The target was a metal-binding protein from Zobellella.

Target sequence: MVQQRRLFNPETEMTHAHDLLHTLLAHARPVPATHIHAFVAERFGKAARFCTCSHQDLSLDELLPIMQAKGKLVLTEQGWQLNFAEVCAH

Starting minibinder: GRFLSVADYARLPNDEAIRAFGRQVRGMEASPAAQRFLSEMNRLIARRSRRALARLRRLIDRRFLSQ

The two are predicted to dock like this:
């Protein structure tokens, strides 16, 4: 296993995708596509970089399609939202 | 019956709330109602303690967001 993953994000270097998922869970409504960058910048900083289990050093524009392809997020006419029902383990 | 409401959790101390939540989460199905409940729990606990919020989020991760 390569060592990219071991580094916990020391504060501001990288934000795990799950932190975004929890933020959207708590927000509890779609974030319009025109507002998602501002929404994320307010919470994680304009310079935030993101990671997943298999990807490192992503911009938000790179992260969103990955989360959409994994079924974690959906983009509707109302905006970005958590695809909660599709991640059910039960 | 089987599930406490957000109001019920609001009356519990943080440690009891998180323990009860952990038991309840294991029995939950993903649904729009479950998502709303989890959102309200997140907001409730976030006002009370960052440490408790971290515990709550880990339970949600294990049950619903792991991958």
């Amino acid at each position: 296993m390569v060592q990219q993953r071991r580094l916990f994000n020391p504060e501001t270097e990288m934000t795990h995708a799950h932190d975004l998922l929890h933020t959207l869970l708590a927000h509890a409504r779609p974030v319009p596509a025109t507002h998602i960058h501002a929404f994320v910048a307010e919470r994680f900083g304009k310079a935030a970089r993101f990671c997943t289990c298999s990807h490192q050093d992503l911009s938000l524009d790179e992260l969103l399609p990955i989360m959409q392809a994994k079924g974690k997020l959906v983009l509707t006419e109302q905006g970005w939202q958590l695809n909660f029902a599709e991640v059910c383990a039960h | 019956g089987r599930f406490l409401s957000v109001a019920d959790y609001a009356r519990l101390p943080n440690d009891e709330a998180i323990r009860a939540f952990g038991r309840q989460v294991r029995g939950m199905e993903a649904s729009p109602a479950a998502q709303r409940f989890l959102s309200e729990m997140n907001r409730l606990i976030a006002r009370r303690s960052r440490r408790a919020l971290a515990r709550l989020r880990r339970l949600i991760d294990r049950r619903f967001l792991s991958q």

All structures and outcomes described here were computed predictions, and none was measured in an experiment.

## Variant 1: L38K

Binder L38, in helix 3, lay against target L25 and F84. With lysine in its place, predicted affinity fell sharply. The variant could not be placed reliably on the target, so there were no new contacts to read. The likely cost was burying a charged group between hydrophobic side chains. The starting design remained the current lead.

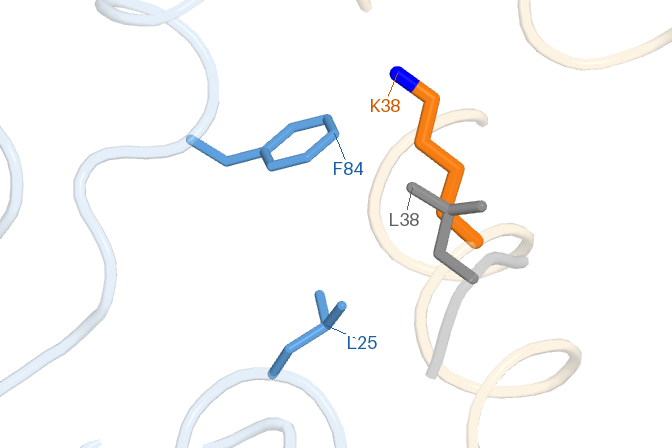
L38K laid onto the earlier design's pose beside target L25 and F84, with the old side chain in gray, the new one in orange and target residues in blue. Here and below, any dashes link polar atoms that lie close in one sampled model; the text goes by what most predictions agree on, which may be fewer bonds.

## Variant 2: P13S

Binder P13 sat in a loop and made no lasting contact with the target. Changing it to serine left predicted affinity essentially unchanged. S13 also stayed clear of the target, so any added loop flexibility probably mattered little to the interface. The mutation was not kept.

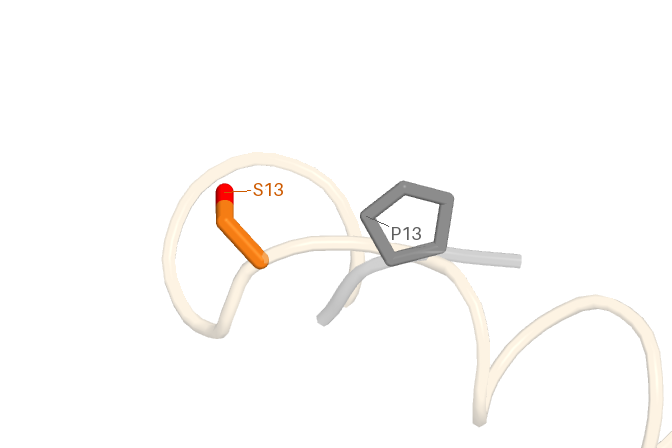
P13S on the binder, with no target residue close enough to be drawn.

## Variant 3: L65F

Binder L65, in helix 4, rested against target L21 and H22, and its backbone hydrogen-bonded to target H18. Predicted affinity rose when it became phenylalanine.

F65 preserved those interactions, added packing against target H18 and L82, and formed a backbone hydrogen bond to target K72. The larger, flat ring appeared to span the space between the target's helix and the strand carrying L82 more fully than leucine had. This variant became the current lead.

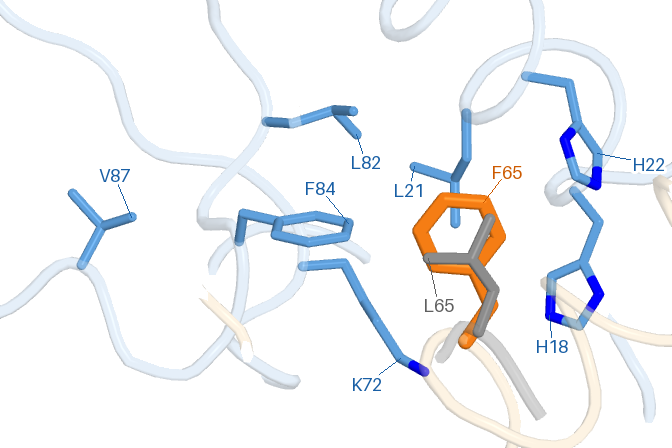
L65F among target H18, L21, H22, K72, L82, F84 and V87.

## Variant 4: S66F

Binder S66, in the loop after helix 4, only grazed target H18 and K72. Phenylalanine here made no appreciable difference to predicted affinity. F66 settled against target H18, and the neighboring binder F65 picked up contact with target F84. The extra packing may have been too peripheral to add much, and the current lead kept its serine.

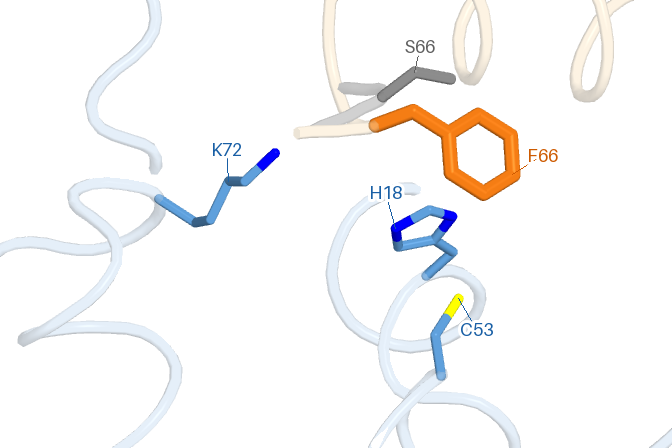
S66F with target H18, C53 and K72.

## Variant 5: F64I

Binder F64, in helix 4, leaned against target F84. On replacing it with isoleucine, predicted affinity fell.

I64 touched target V87 instead, while binder E29 and R63 gained contacts with target C88 and H90, respectively. Meanwhile, binder D61 lost its packing against target H22, and the backbone of binder F65 lost its hydrogen bond to target H18. The aromatic pairing with F84 may have helped hold helix 4 in register against the target's histidines. F64 was retained.

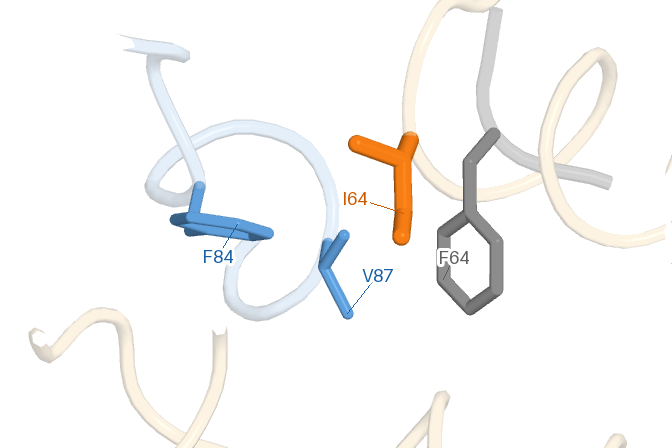
F64I beside target F84 and V87.

## Variant 6: S66W

Tryptophan replaced binder S66, which had only marginal contact with target H18 and K72. Predicted affinity held about level. Despite its size, W66 merely brushed target H18, suggesting that this spot offered no pocket for a large ring. The current lead still carried L65F alone.

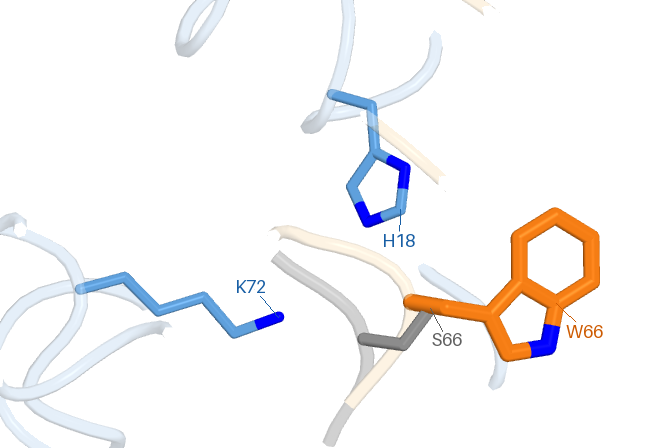
S66W near target H18 and K72.

## Variant 7: N42S

Binder N42, in helix 3, made glancing contact with target H22 and L25. Shortening it to serine produced a large rise in predicted affinity.

S42 itself only skimmed target L25 and A26, and the gains appeared elsewhere. Binder S39 now packed against target L25, binder R43 against target A26, and binder F65 against target F84. A plausible reading was that asparagine had acted as a spacer, and that a smaller side chain let the surrounding surfaces close together. The current lead became L65F+N42S.

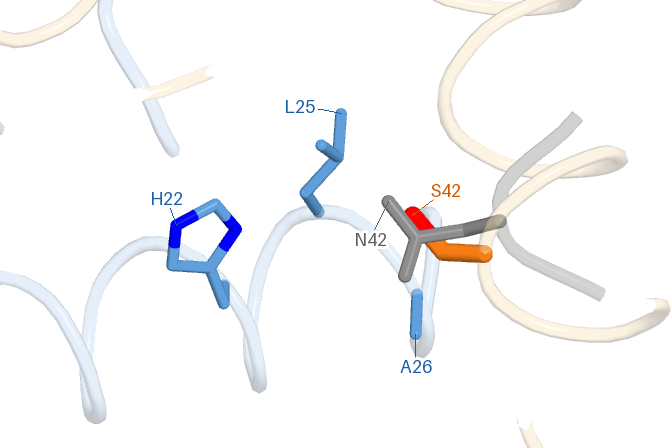
N42S facing target H22, L25 and A26.

## Variant 8: Q35T

Binder Q35, in helix 3, lay alongside target F84. Predicted affinity fell with threonine at this position. T35 still touched F84, so the contacts alone did not explain the drop. Threonine is shorter and branches close to the backbone, and it may have covered the ring less well or suited the helix less than glutamine. Q35 stayed.

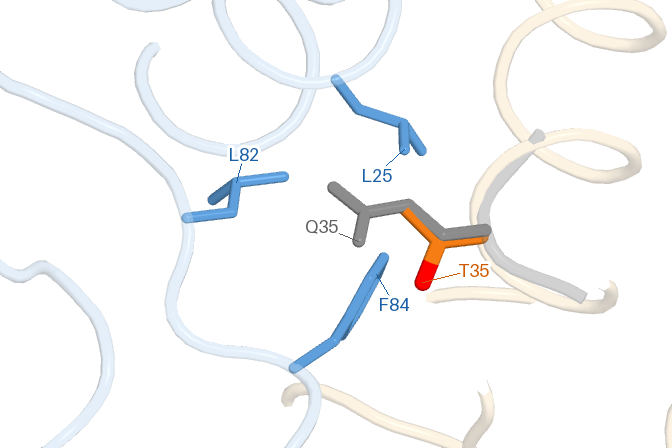
Q35T with target L25, L82 and F84.

## Variant 9: F65L

In the current lead, binder F65 contacted target H18, L21, H22, L82 and F84, with backbone hydrogen bonds to target H18 and K72. Restoring the original leucine, now alongside S42, made predicted affinity fall.

L65 managed only faint contact with target H18, L21, H22 and K72. This agreed with the earlier comparison of the same residues and suggested that serine at position 42 could not make up for the ring's reach. The current lead kept F65.

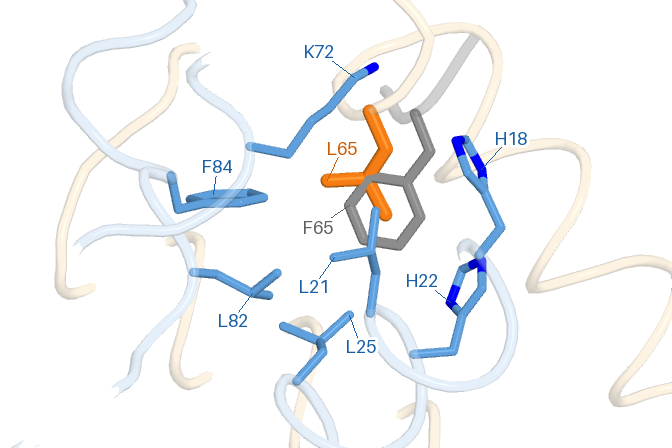
F65L among target H18, L21, H22, L25, K72, L82 and F84.

## Variant 10: L38I

Binder L38, nestled against target L25 and F84, was exchanged for its isomer isoleucine. The result was a fall in predicted affinity.

I38 reached the same target residues, but binder R43 lost its packing against target A26, and binder D61 lost its hydrogen bond to target H18. Moving the branch nearer the backbone probably altered how the binder sat. Taken with L38K, this implied that the position depended on shape as well as hydrophobicity. Leucine was retained.

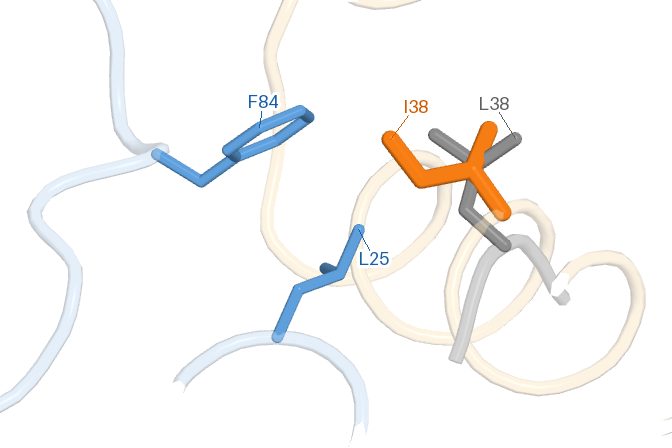
L38I beside target L25 and F84.

## Variant 11: S66N

Binder S66, still at the fringe of target H18 and K72, was changed to asparagine. Predicted affinity rose.

N66 only grazed target H18, and no new contact accounted for the gain. Asparagine readily adopts the backbone shapes found at helix ends, so it might have suited this loop in a way that serine and the aromatic residues did not, though that remained a conjecture. The current lead became L65F+N42S+S66N.

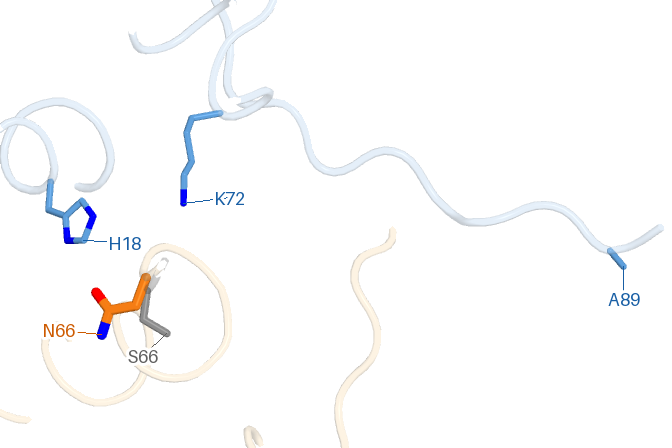
S66N near target H18, K72 and A89.

## Variant 12: F65N

Asparagine replaced binder F65, whose ring lay among target H18, L21, H22, L82 and F84. Predicted affinity fell steeply, and no dependable bound arrangement emerged. A short, polar amide presumably could neither fill this largely hydrophobic site nor repay the cost of shedding water to enter it. The mutation was discarded.

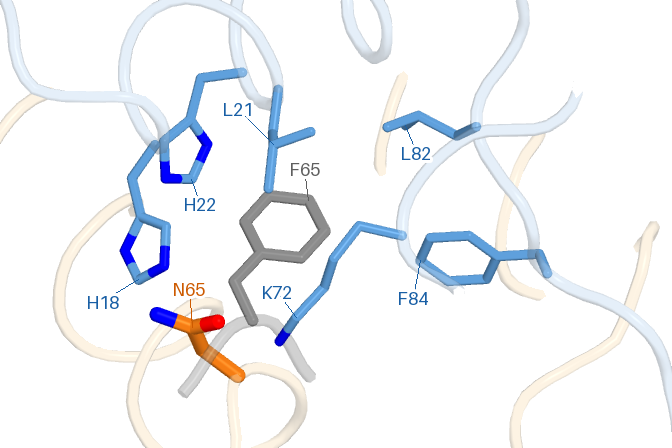
F65N laid onto the earlier design's pose, with target H18, L21, H22, K72, L82 and F84.

## Variant 13: F64M

Binder F64, the aromatic neighbor of target F84, was changed to methionine. A large fall in predicted affinity followed.

M64 touched target F84 and V87, but the binder shifted on the target. Binder A30 met target C88, binder R63 hydrogen-bonded to the C88 backbone, and binder R57 formed a salt bridge with target D19. In exchange, the backbone hydrogen bonds from binder R57 to target H22 and from binder F65 to target H18 disappeared, as did the packing of binder D61 against H22. As with isoleucine, a hydrophobic side chain without a ring seemed unable to keep helix 4 seated. The current lead was unchanged.

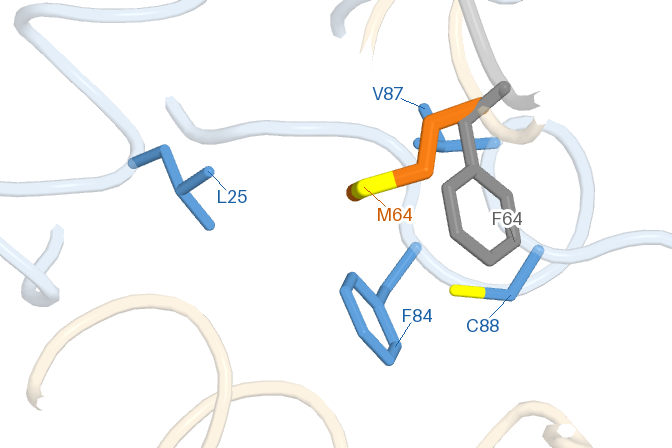
F64M with target L25, F84, V87 and C88.

## Variant 14: F64K

Lysine took the place of binder F64, which rested on target F84 in the current lead. Predicted affinity fell markedly, and the binder's position on the target became too uncertain to assign contacts. Lysine removed the ring and brought a charge next to a nonpolar surface, both of which probably contributed. F64 stayed in place.

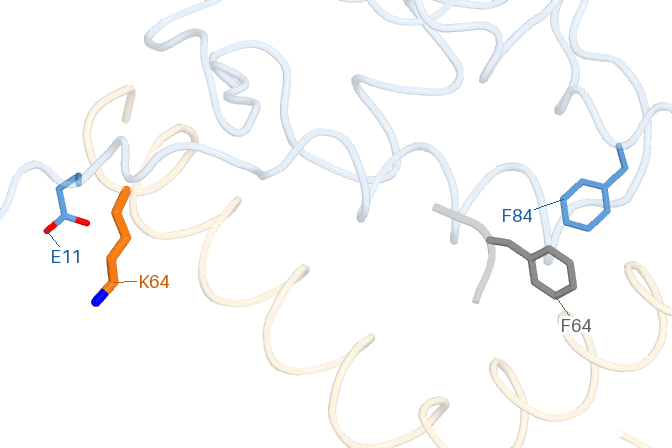
F64K laid onto the earlier design's pose, with target E11 and F84.

## Variant 15: F65I

Binder F65, which bridged target H18, L21 and H22 on one side and target L82 and F84 on the other, became isoleucine. Predicted affinity fell far below that of the current lead.

I65 held on to target L21 alone. The backbone hydrogen bonds to target H18 and K72 were gone, and binder S39 no longer packed against target L25. Isoleucine was probably too short to span the site, and its branching near the backbone may have fitted poorly. It was not carried forward.

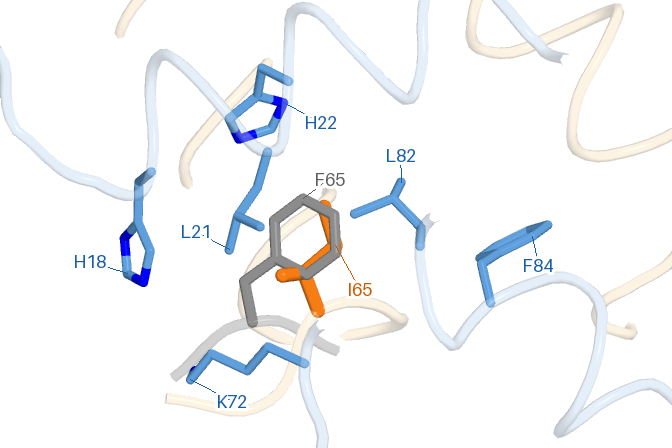
F65I among target H18, L21, H22, K72, L82 and F84.

## Variant 16: F65Y

This mutation added a hydroxyl to the ring of binder F65, which sat against target H18, L21, H22, L82 and F84. Predicted affinity fell.

Y65 kept its packing with target H18, L21 and F84 and its backbone hydrogen bond to H18, but lost target H22, L82 and the bond to K72. Binder I60 also came away from target L25. The hydroxyl likely lacked room or a polar partner and displaced the ring. Phenylalanine was retained.

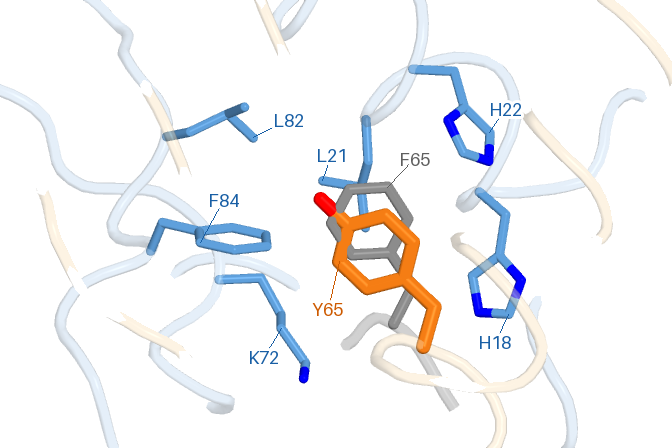
F65Y among target H18, L21, H22, K72, L82 and F84.

## Variant 17: S42L

Binder S42, in light contact with target L25 and A26, was replaced by leucine. Predicted affinity fell by a wide margin.

L42 pressed directly against both target residues. Binder S39 gained a hydrogen bond to the backbone of target A26 but lost its packing against L25, and binder R57 formed a salt bridge with target D19. Since serine had outperformed both asparagine and leucine, bulk here probably propped the surfaces apart even when it made contacts of its own. S42 was kept.

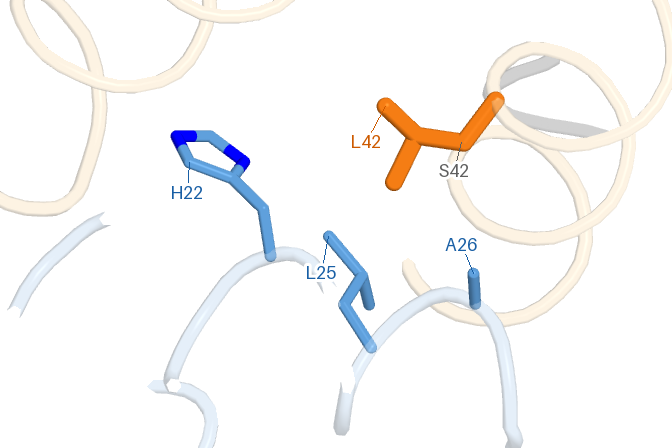
S42L facing target H22, L25 and A26.

## The final design

The best design overall was variant 11, carrying L65F+N42S+S66N. Its predicted affinity was far above that of the start, and its interface was modelled with confidence.

Final sequence: GRFLSVADYARLPNDEAIRAFGRQVRGMEASPAAQRFLSEMSRLIARRSRRALARLRRLIDRRFFNQ

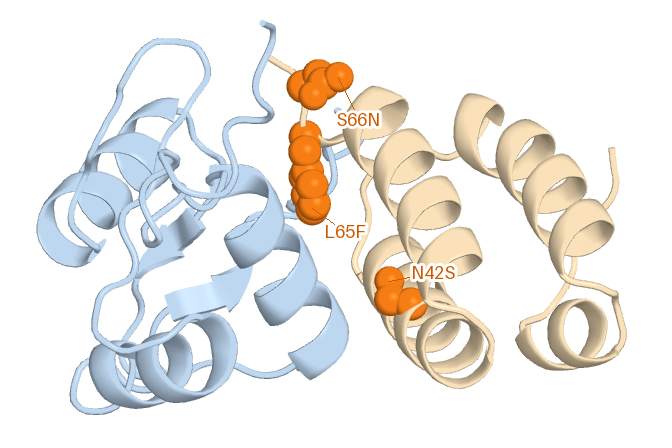
The whole final complex, with the target in pale blue, the binder in pale orange and the side chains changed by L65F+N42S+S66N as orange spheres.

## What the predictions favored

The predictions favored a binder whose helices 3 and 4 covered target H18, L21, H22, L25 and A26 and reached across to target L82 and F84. Phenylalanine at binder position 65 bridged these regions better than leucine, isoleucine, asparagine or tyrosine. Around target F84, the preferred binder residues were phenylalanine at 64, leucine at 38 and glutamine at 35. Binder S39 and R43 hydrogen-bonded to the target backbone, while binder R57, I60 and D61 gathered around target H22, although none of these was varied.

Binder position 42 did best with a small serine, apparently because it let its neighbors pack. At position 66, asparagine helped for unclear reasons and aromatic bulk brought no clear benefit. The changes to avoid were lysine at 38 or 64, loss of the ring at 64 or 65, polar groups at 65, branching near the backbone at 35 or 38, and bulk at 42. New contacts toward target D19 or the target's C-terminal residues did not compensate when the central packing was disturbed.